Antibody substitutions against an archaeal major sperm protein

How can an antibody fit a surface where acidic, basic and hydrophobic side chains lie close together? That is the problem posed by this patch of strands and loops on the major sperm protein of Candidatus Lokiarchaeota archaeon. All structures and binding effects described here are computational predictions, not measurements.

The target sequence, possibly one domain of the protein: MRTLEKKELIIFLEMPEKYKLPEDIEVEDEEVLFRVLNKSVKNWATMLRIRIAGSMGIRIPPESKEFQIRKLLPGQDYEDKIQFTIEKKGDMWLLLTYNYNVGNKTRNFHDKLEFTVK

The starting antibody Fv: VH: EVQLVESGGDLVKPGGSLKLSCAASGFKFSWTSMSWVRQTPDKRLEWVATIVPGPGVSYYPDTVKGRFTISRDNAKNTLYLQMSSLKSEDTAMYYCTRRERLSGSGRYVFDYWGQGTSVTVSS VL: NIMMTQSPSSLAVSAGEKVTMNCKSSQSILYENYNKNALAWYQQKPGQSPKLLIYWASTRASGVPDRFTGSGSGTDFTLTISSVQTEDLAVYYCHQNLSYASHTFGGGTKLEIK

This is the structural model for those sequences.
Amino acid sequence: MRTLEKKELIIFLEMPEKYKLPEDIEVEDEEVLFRVLNKSVKNWATMLRIRIAGSMGIRIPPESKEFQIRKLLPGQDYEDKIQFTIEKKGDMWLLLTYNYNVGNKTRNFHDKLEFTVK
Amino acid sequence: EVQLVESGGDLVKPGGSLKLSCAASGFKFSWTSMSWVRQTPDKRLEWVATIVPGPGVSYYPDTVKGRFTISRDNAKNTLYLQMSSLKSEDTAMYYCTRRERLSGSGRYVFDYWGQGTSVTVSS
Amino acid sequence: NIMMTQSPSSLAVSAGEKVTMNCKSSQSILYENYNKNALAWYQQKPGQSPKLLIYWASTRASGVPDRFTGSGSGTDFTLTISSVQTEDLAVYYCHQNLSYASHTFGGGTKLEIK
């Protein structure tokens, strides 16, 4: 499990640091469960947008390119799955970009999740 | 098989302290949200504390906030509740609970409960 | 703070009869992102720990008999047992669980079989 901690949010991802493709498989579909928690005590996180991009050799289907969560109350989380296809061996990454509002503030963050494919 | 086994309940005086333990097995403890729920002598159920996976995220109702601390040791698969400044109102059976993720249960339900450990706060 | 009120506090029925018990929240417990009510029901048999019966107001937990049905919306919820069995002797609790930080139980309904 990977944990990405930001000001109001914690993101949990069930994602390994290494993948191994079988010798007779050129392309492998993967699914990563993620959960985003509003860890703040009293602030709503609103208009949460999470965008997913992949390095060369990673294909992201349209349904996993963006997640929109209208509102997370304090102590609420949202859970979903990132689907992607591994098309090459080597060093890969996913880029997560997320934007949300807290009170009258706007937050913008990004994280690069690096992994290897053998 | 899932097991939750509480221990550490005792008779204590008002103002005293006590630490409860819950030994967990049969599931991925470090990935699981854990809670304490108590049942008072009149059979009412009250949520006491929740700890979620990840650094430093714990929640408490106002009735125990500042007096109770939930913690976990993922290496030992053990949940703790440190209680201080105990009051007679804290007299209850204390249950260790979890949220089952793999079963598709509701997000914040208590889907498995231990047998409980009894705490009595009395002069 | 969300108050949960159960009624009746107790009731007694013969085996095979239908029973209905009620749970009311002081405000909405709708989890908007999933469009589901954050309402659970638990059964506590004598000398035992509570056991989850129903979550999301109407979804049966694994292994729970079909005679248990959860329903309701808004702030008014019901648990129905279509044909009560002797082993259903228990106290039944409703529970709002809107977040990791938001949990309230009803006072319970005691079911006796006669």

Numbering runs sequentially along each chain. Antibody residues are marked VH or VL, and unmarked residues belong to the target. Each mutant is built on and compared with the reference, the best design so far.

Q: VH Tyr108, in CDR-H3, lies against Asp77 and hydrogen-bonds to its side chain and backbone. What does VH Y108D do?

A: It is predicted to be harmless, and the reference stands. The aspartate has no lasting contact with the target, while CDR-H2 picks up Glu5, Phe12 and Leu37. Either these contacts compensate or the tyrosine contributes little.

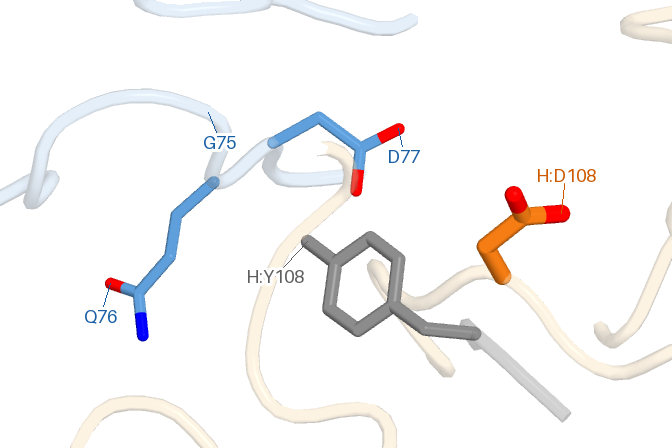
VH Y108D near Gly75, Gln76 and Asp77, with the old side chain gray, the new one orange and the target's residues blue. The close-ups each come from a single predicted structure, whose polar contacts are dashed; the text follows the consensus of the predictions, so the two can differ.

Q: How does VH Y108R fare, replacing the same tyrosine beside Asp77?

A: The result is a large predicted loss. VH Arg108 and VH Arg99 both form salt bridges with Asp77, but VH Arg107 loses its own. Another positive charge may unsettle a loop already rich in arginine.

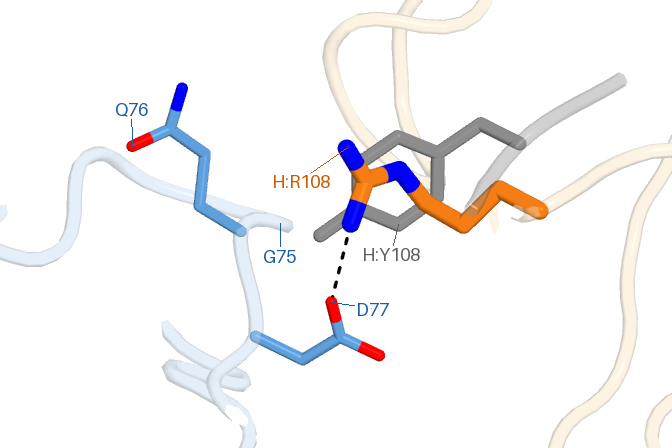
VH Y108R with Gly75, Gln76 and Asp77.

Q: VH Ser33, in CDR-H1, makes no consistent contact with the target. What follows from VH S33D?

A: This substitution is computed to be favorable and enters the reference. The aspartate forms a salt bridge with Arg35, and VH Arg99 gains one with Asp77. Arg35 started out close to the arginines of CDR-H3, so an acidic partner probably eases an unfavorable cluster of charges.

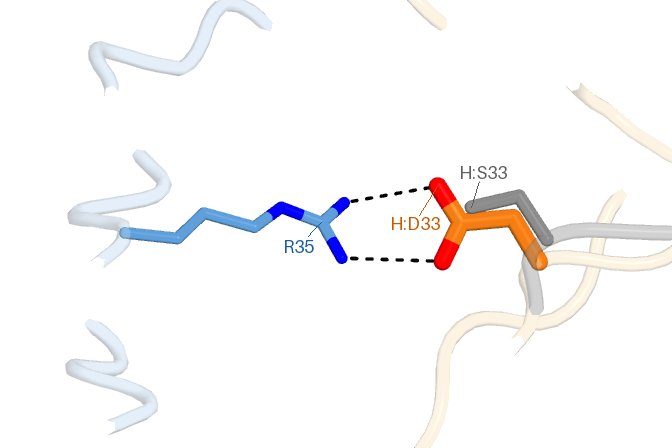
VH S33D with Arg35.

Q: VH Asp33 pairs with Arg35, VH Tyr108 bonds to Asp77, and VL Asn97 in CDR-L3 has no regular partner on the target. What about VH D33S/Y108F with VL N97Y?

A: The mutant is inferior by the score and is dropped. The serine only grazes Arg35, the phenylalanine meets Gln76 and Asp77 without hydrogen bonds, and VL Tyr97 finds no partner. The missing salt bridge is a likely cause, though the effects are not separated.

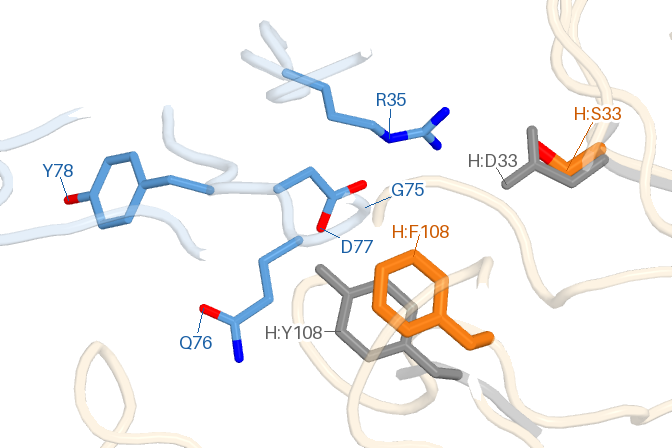
VH D33S/Y108F with Arg35 and Gly75 through Tyr78.

Q: VH Val57 in CDR-H2 rests on Ile10 and Lys39, and VH Ser105 in CDR-H3 brushes Glu79. How does VH V57Q/S105W compare?

A: It is predicted to be harmless, without displacing the reference. The glutamine keeps Lys39 but not Ile10, while the tryptophan spreads over Leu33, Glu79, Asp80 and Lys81. Covering mostly charged surface may earn little, or the two changes may cancel.

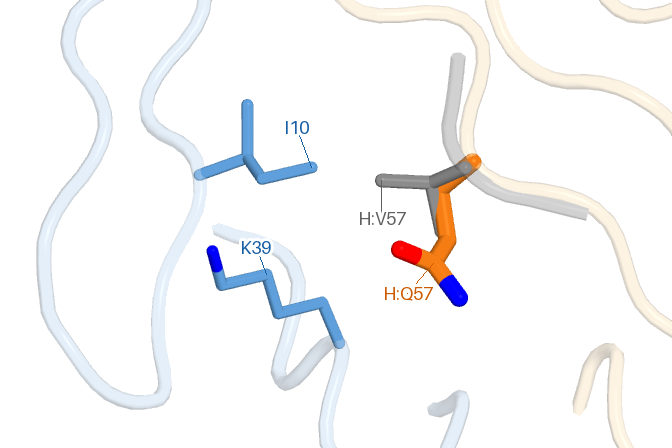
VH V57Q with Ile10 and Lys39.

Q: In CDR-H2, VH Ser58 does not engage the target and VH Tyr59 lies on Gly75. What is the effect of VH S58T/Y59W?

A: The pair gives a predicted gain and is carried forward. The tryptophan reaches Leu37 and Lys39 as well as Gly75, and VH Val52 gains Phe12. The threonine still makes no contact. The broader ring plausibly covers more nonpolar surface, but neither substitution is tested alone.

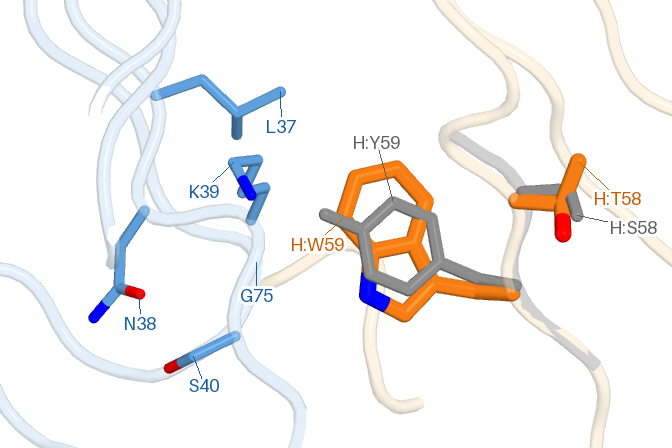
VH S58T/Y59W with Leu37 through Ser40 and Gly75.

Q: VH Asp33 bridges to Arg35 and also sits near the like-charged Asp77. What happens with VH D33A?

A: Alanine is predicted to be harmful, so aspartate stays. The small side chain loses hold of the target, and CDR-H2 contacts with Met1 and Phe12 weaken in the model. The salt bridge appears to outweigh any repulsion from Asp77.

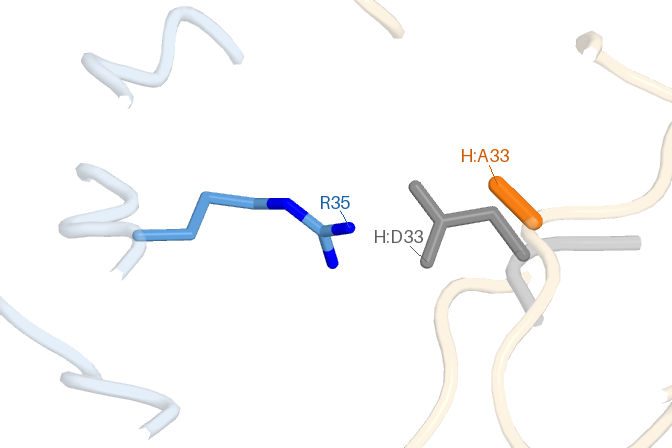
VH D33A with Arg35.

Q: VL Asn33, in CDR-L1, hydrogen-bonds to the backbone of Lys71. What does VL N33E change?

A: By the score it is level with the reference, which is kept. The glutamate touches Ile69 and Tyr78, bonds to the Arg70 backbone and forms a salt bridge with its side chain. Neighboring VL Glu32 loses its bridge to Arg70, so one ion pair seems simply to replace another.

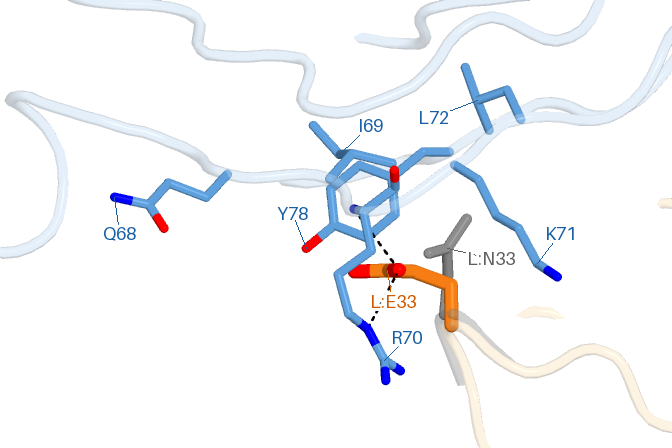
VL N33E with Gln68 through Leu72 and Tyr78.

Q: VH Tyr108 bonds to Asp77, VL Glu32 pairs with Arg70 and Lys71, and VL Asn33 bonds to the Lys71 backbone. How does VH Y108S with VL E32L/N33A perform?

A: The combination is computed to be neutral and is not adopted. The serine leaves the target, the leucine leans on Lys71, and the alanine makes only glancing contacts. VL Tyr31 and VL Tyr100 gain hydrogen bonds to Asp77, perhaps standing in for VH Tyr108. The CDR-L1 salt bridges may be worth little because water competes for them.

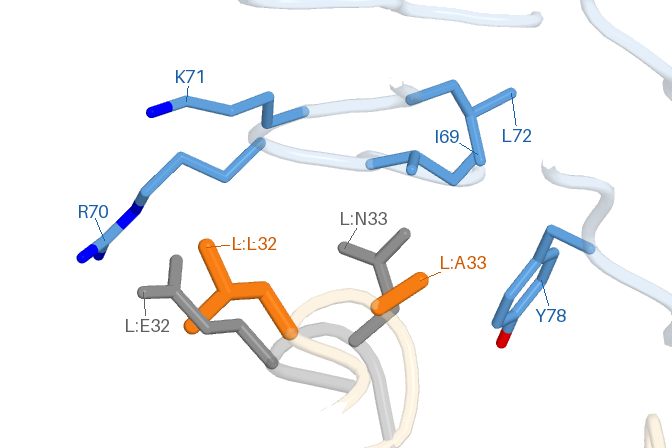
VL E32L/N33A with Ile69 through Leu72 and Tyr78.

Q: In CDR-H2, VH Val52 sits against Phe12 and Leu37, and VH Gly54 skims Thr3 and Phe12. What comes of VH V52D/G54L?

A: It is computed to be strongly unfavorable and is discarded. VH Asp52 bridges to Arg35 and the backbone of VH Leu54 bonds to it, but VH Asp33 loses its salt bridge. A charge now replaces a hydrophobic contact, which is probably costly, and removing glycine may also distort the loop.

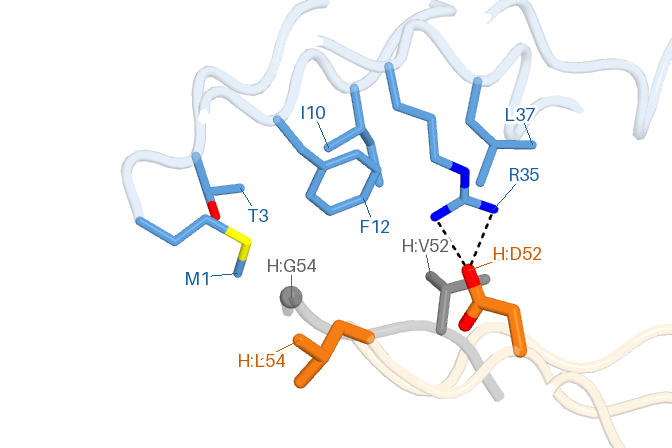
VH V52D/G54L with Met1, Thr3, Ile10, Phe12, Arg35 and Leu37.

Q: VH Pro53 contacts Met1 and Phe12. In CDR-L3, VL Ser99 bonds to the Pro74 backbone and lies along Gly75 and Gln76, while VL Tyr100 meets Arg35, Leu37 and Gly75. What of VH P53W with VL S99L/Y100T?

A: The mutant is far inferior by the score, and the reference remains. The tryptophan keeps the proline's partners and adds Arg35. However, the leucine retains only Gln76, the threonine retains only a backbone bond to Gly75, and VL Leu98 loses its bond to Gln76. A looser CDR-L3 is one plausible cause, and an altered CDR-H2 shape is another.

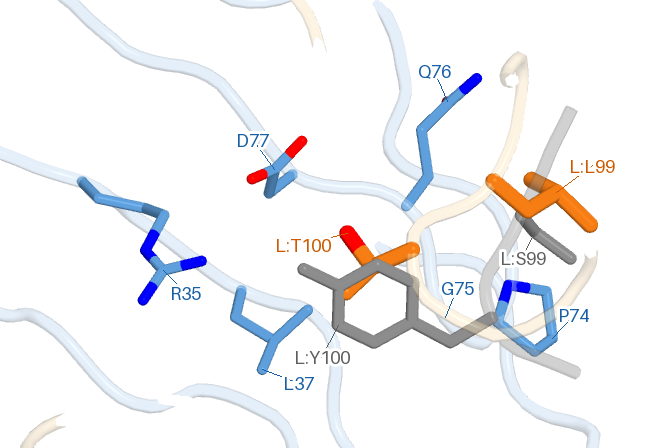
VL S99L/Y100T with Arg35, Leu37 and Pro74 through Asp77.

Q: VH Asp33 pairs with Arg35, VL Tyr31 lies on Gln76 and bonds to the Asp77 backbone, and VL Ala101 just reaches Pro74 and Gly75. How does VH D33F with VL Y31T/A101Y turn out?

A: A large predicted loss rules it out. The phenylalanine contacts Phe12 and Arg35, and VL Tyr101 covers Pro74 and Gly75 while bonding to the backbones of Val41 and Pro74. The threonine falls short of the target, and CDR-H2 gives up several contacts. The new rings apparently cannot repay those losses and the missing salt bridge.

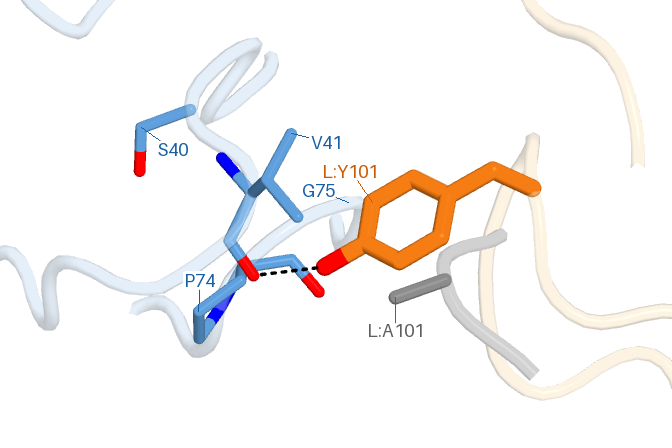
VL A101Y with Ser40, Val41, Pro74 and Gly75.

Q: VH Pro53 nestles against Met1 and Phe12. What does VH P53V do?

A: Valine is predicted to be harmful and is not kept. It holds on to Phe12 but loses Met1. Proline may supply both a closer fit and a backbone restraint that helps shape CDR-H2.

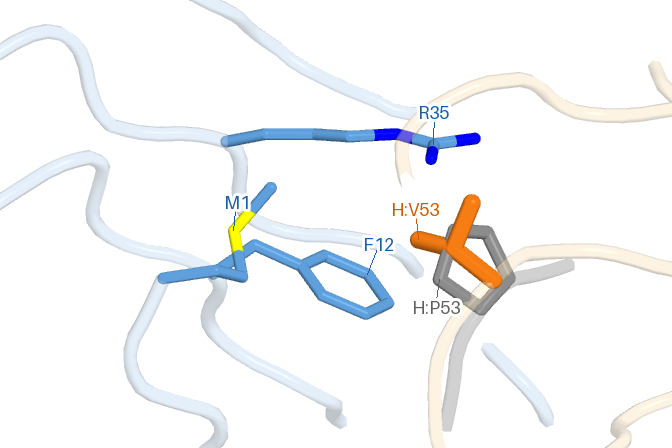
VH P53V with Met1, Phe12 and Arg35.

Q: VL Asn33 still bonds to the Lys71 backbone. How does VL N33Q compare?

A: There is no clear predicted gain or loss, so asparagine stays. The longer amide bonds to the backbones of Gln68 and Arg70 and touches Ile69 and Tyr78. This position seems to accept several arrangements about equally.

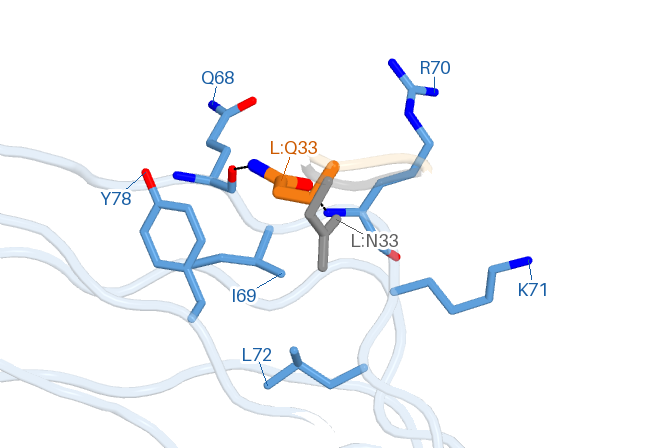
VL N33Q with Gln68 through Leu72 and Tyr78.

Q: VH Tyr108 bonds to Asp77. In CDR-L3, the backbone of VL Leu98 bonds to Gln76, and VL His103 does not engage the target. What results from VH Y108H with VL L98F/H103L?

A: This mutant is superior by the score and becomes the reference. The histidine still touches and bonds to Asp77, and VL Tyr31 gains a bond to it. The phenylalanine keeps the Gln76 bond and rests on Leu73, while VL Leu103 stays off the target. Hydrophobic contact with Leu73 may help, but no single substitution can be credited.

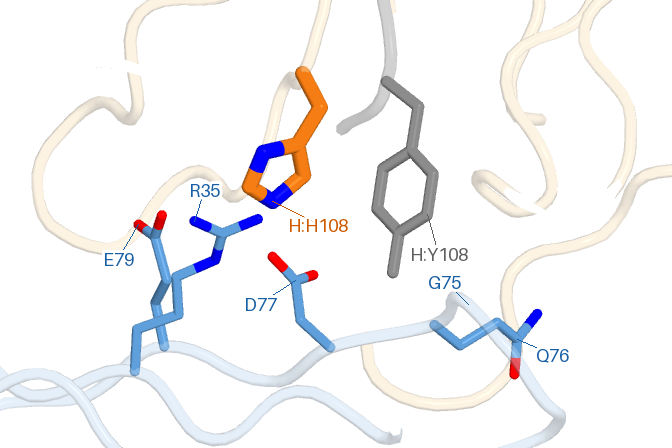
VH Y108H with Arg35, Gly75, Gln76, Asp77 and Glu79.

Q: VH Asp33 bridges to Arg35, and VH Trp59 covers Leu37, Lys39 and Gly75. What is the effect of VH D33N/W59N?

A: It is predicted to be very harmful and is rejected. The complex cannot be modelled reliably, so new contacts cannot be described. Removing a charge and a large aromatic surface together probably takes away too much anchoring.

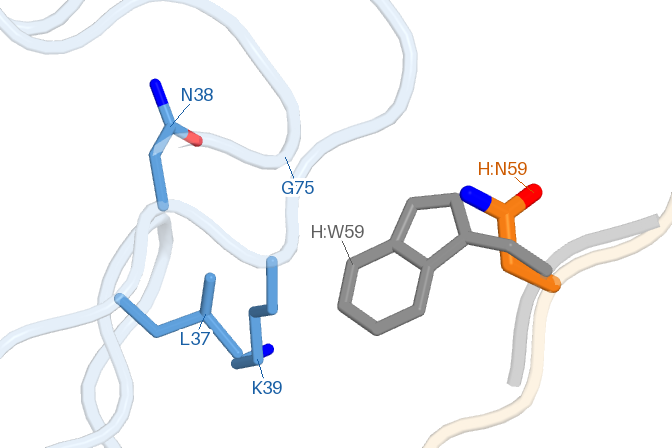
VH W59N, laid onto the earlier design's pose, with Leu37, Asn38, Lys39 and Gly75.

The best design carries VH S33D/S58T/Y59W/Y108H and VL L98F/H103L. It is far superior to the start by the score, and its interface is predicted with confidence.

Its sequence: VH: EVQLVESGGDLVKPGGSLKLSCAASGFKFSWTDMSWVRQTPDKRLEWVATIVPGPGVTWYPDTVKGRFTISRDNAKNTLYLQMSSLKSEDTAMYYCTRRERLSGSGRHVFDYWGQGTSVTVSS VL: NIMMTQSPSSLAVSAGEKVTMNCKSSQSILYENYNKNALAWYQQKPGQSPKLLIYWASTRASGVPDRFTGSGSGTDFTLTISSVQTEDLAVYYCHQNFSYASLTFGGGTKLEIK

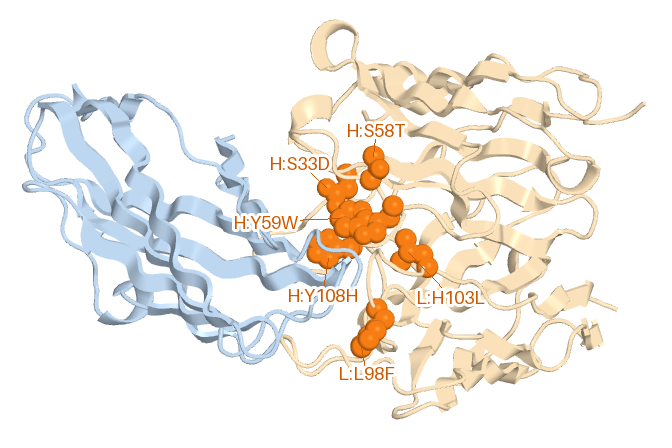
The final complex, with the target pale blue, the antibody pale orange and the side chains that differ from the start as orange spheres.

The predictions favor an acidic side chain at VH 33 to meet Arg35, the best-supported preference here. They also favor nonpolar CDR-H2 contacts: proline at VH 53 against Met1 and Phe12 and, judging from combined substitutions, valine at VH 52 and tryptophan at VH 59 around Leu37. Along Leu73 to Asp77, the favored design places VL Tyr31, Phe98, Ser99 and Tyr100, combining aromatic contact with hydrogen bonds that often involve backbone. VH 108 and VL 33 are more permissive, and histidine and asparagine serve there.

The changes to avoid are arginine at VH 108, loss of the VH 33 charge, replacement of VH Pro53 and, less certainly, an acid at VH 52 or smaller side chains in place of the contacting aromatics. Extra salt bridges bring no predicted gain when they displace existing ones.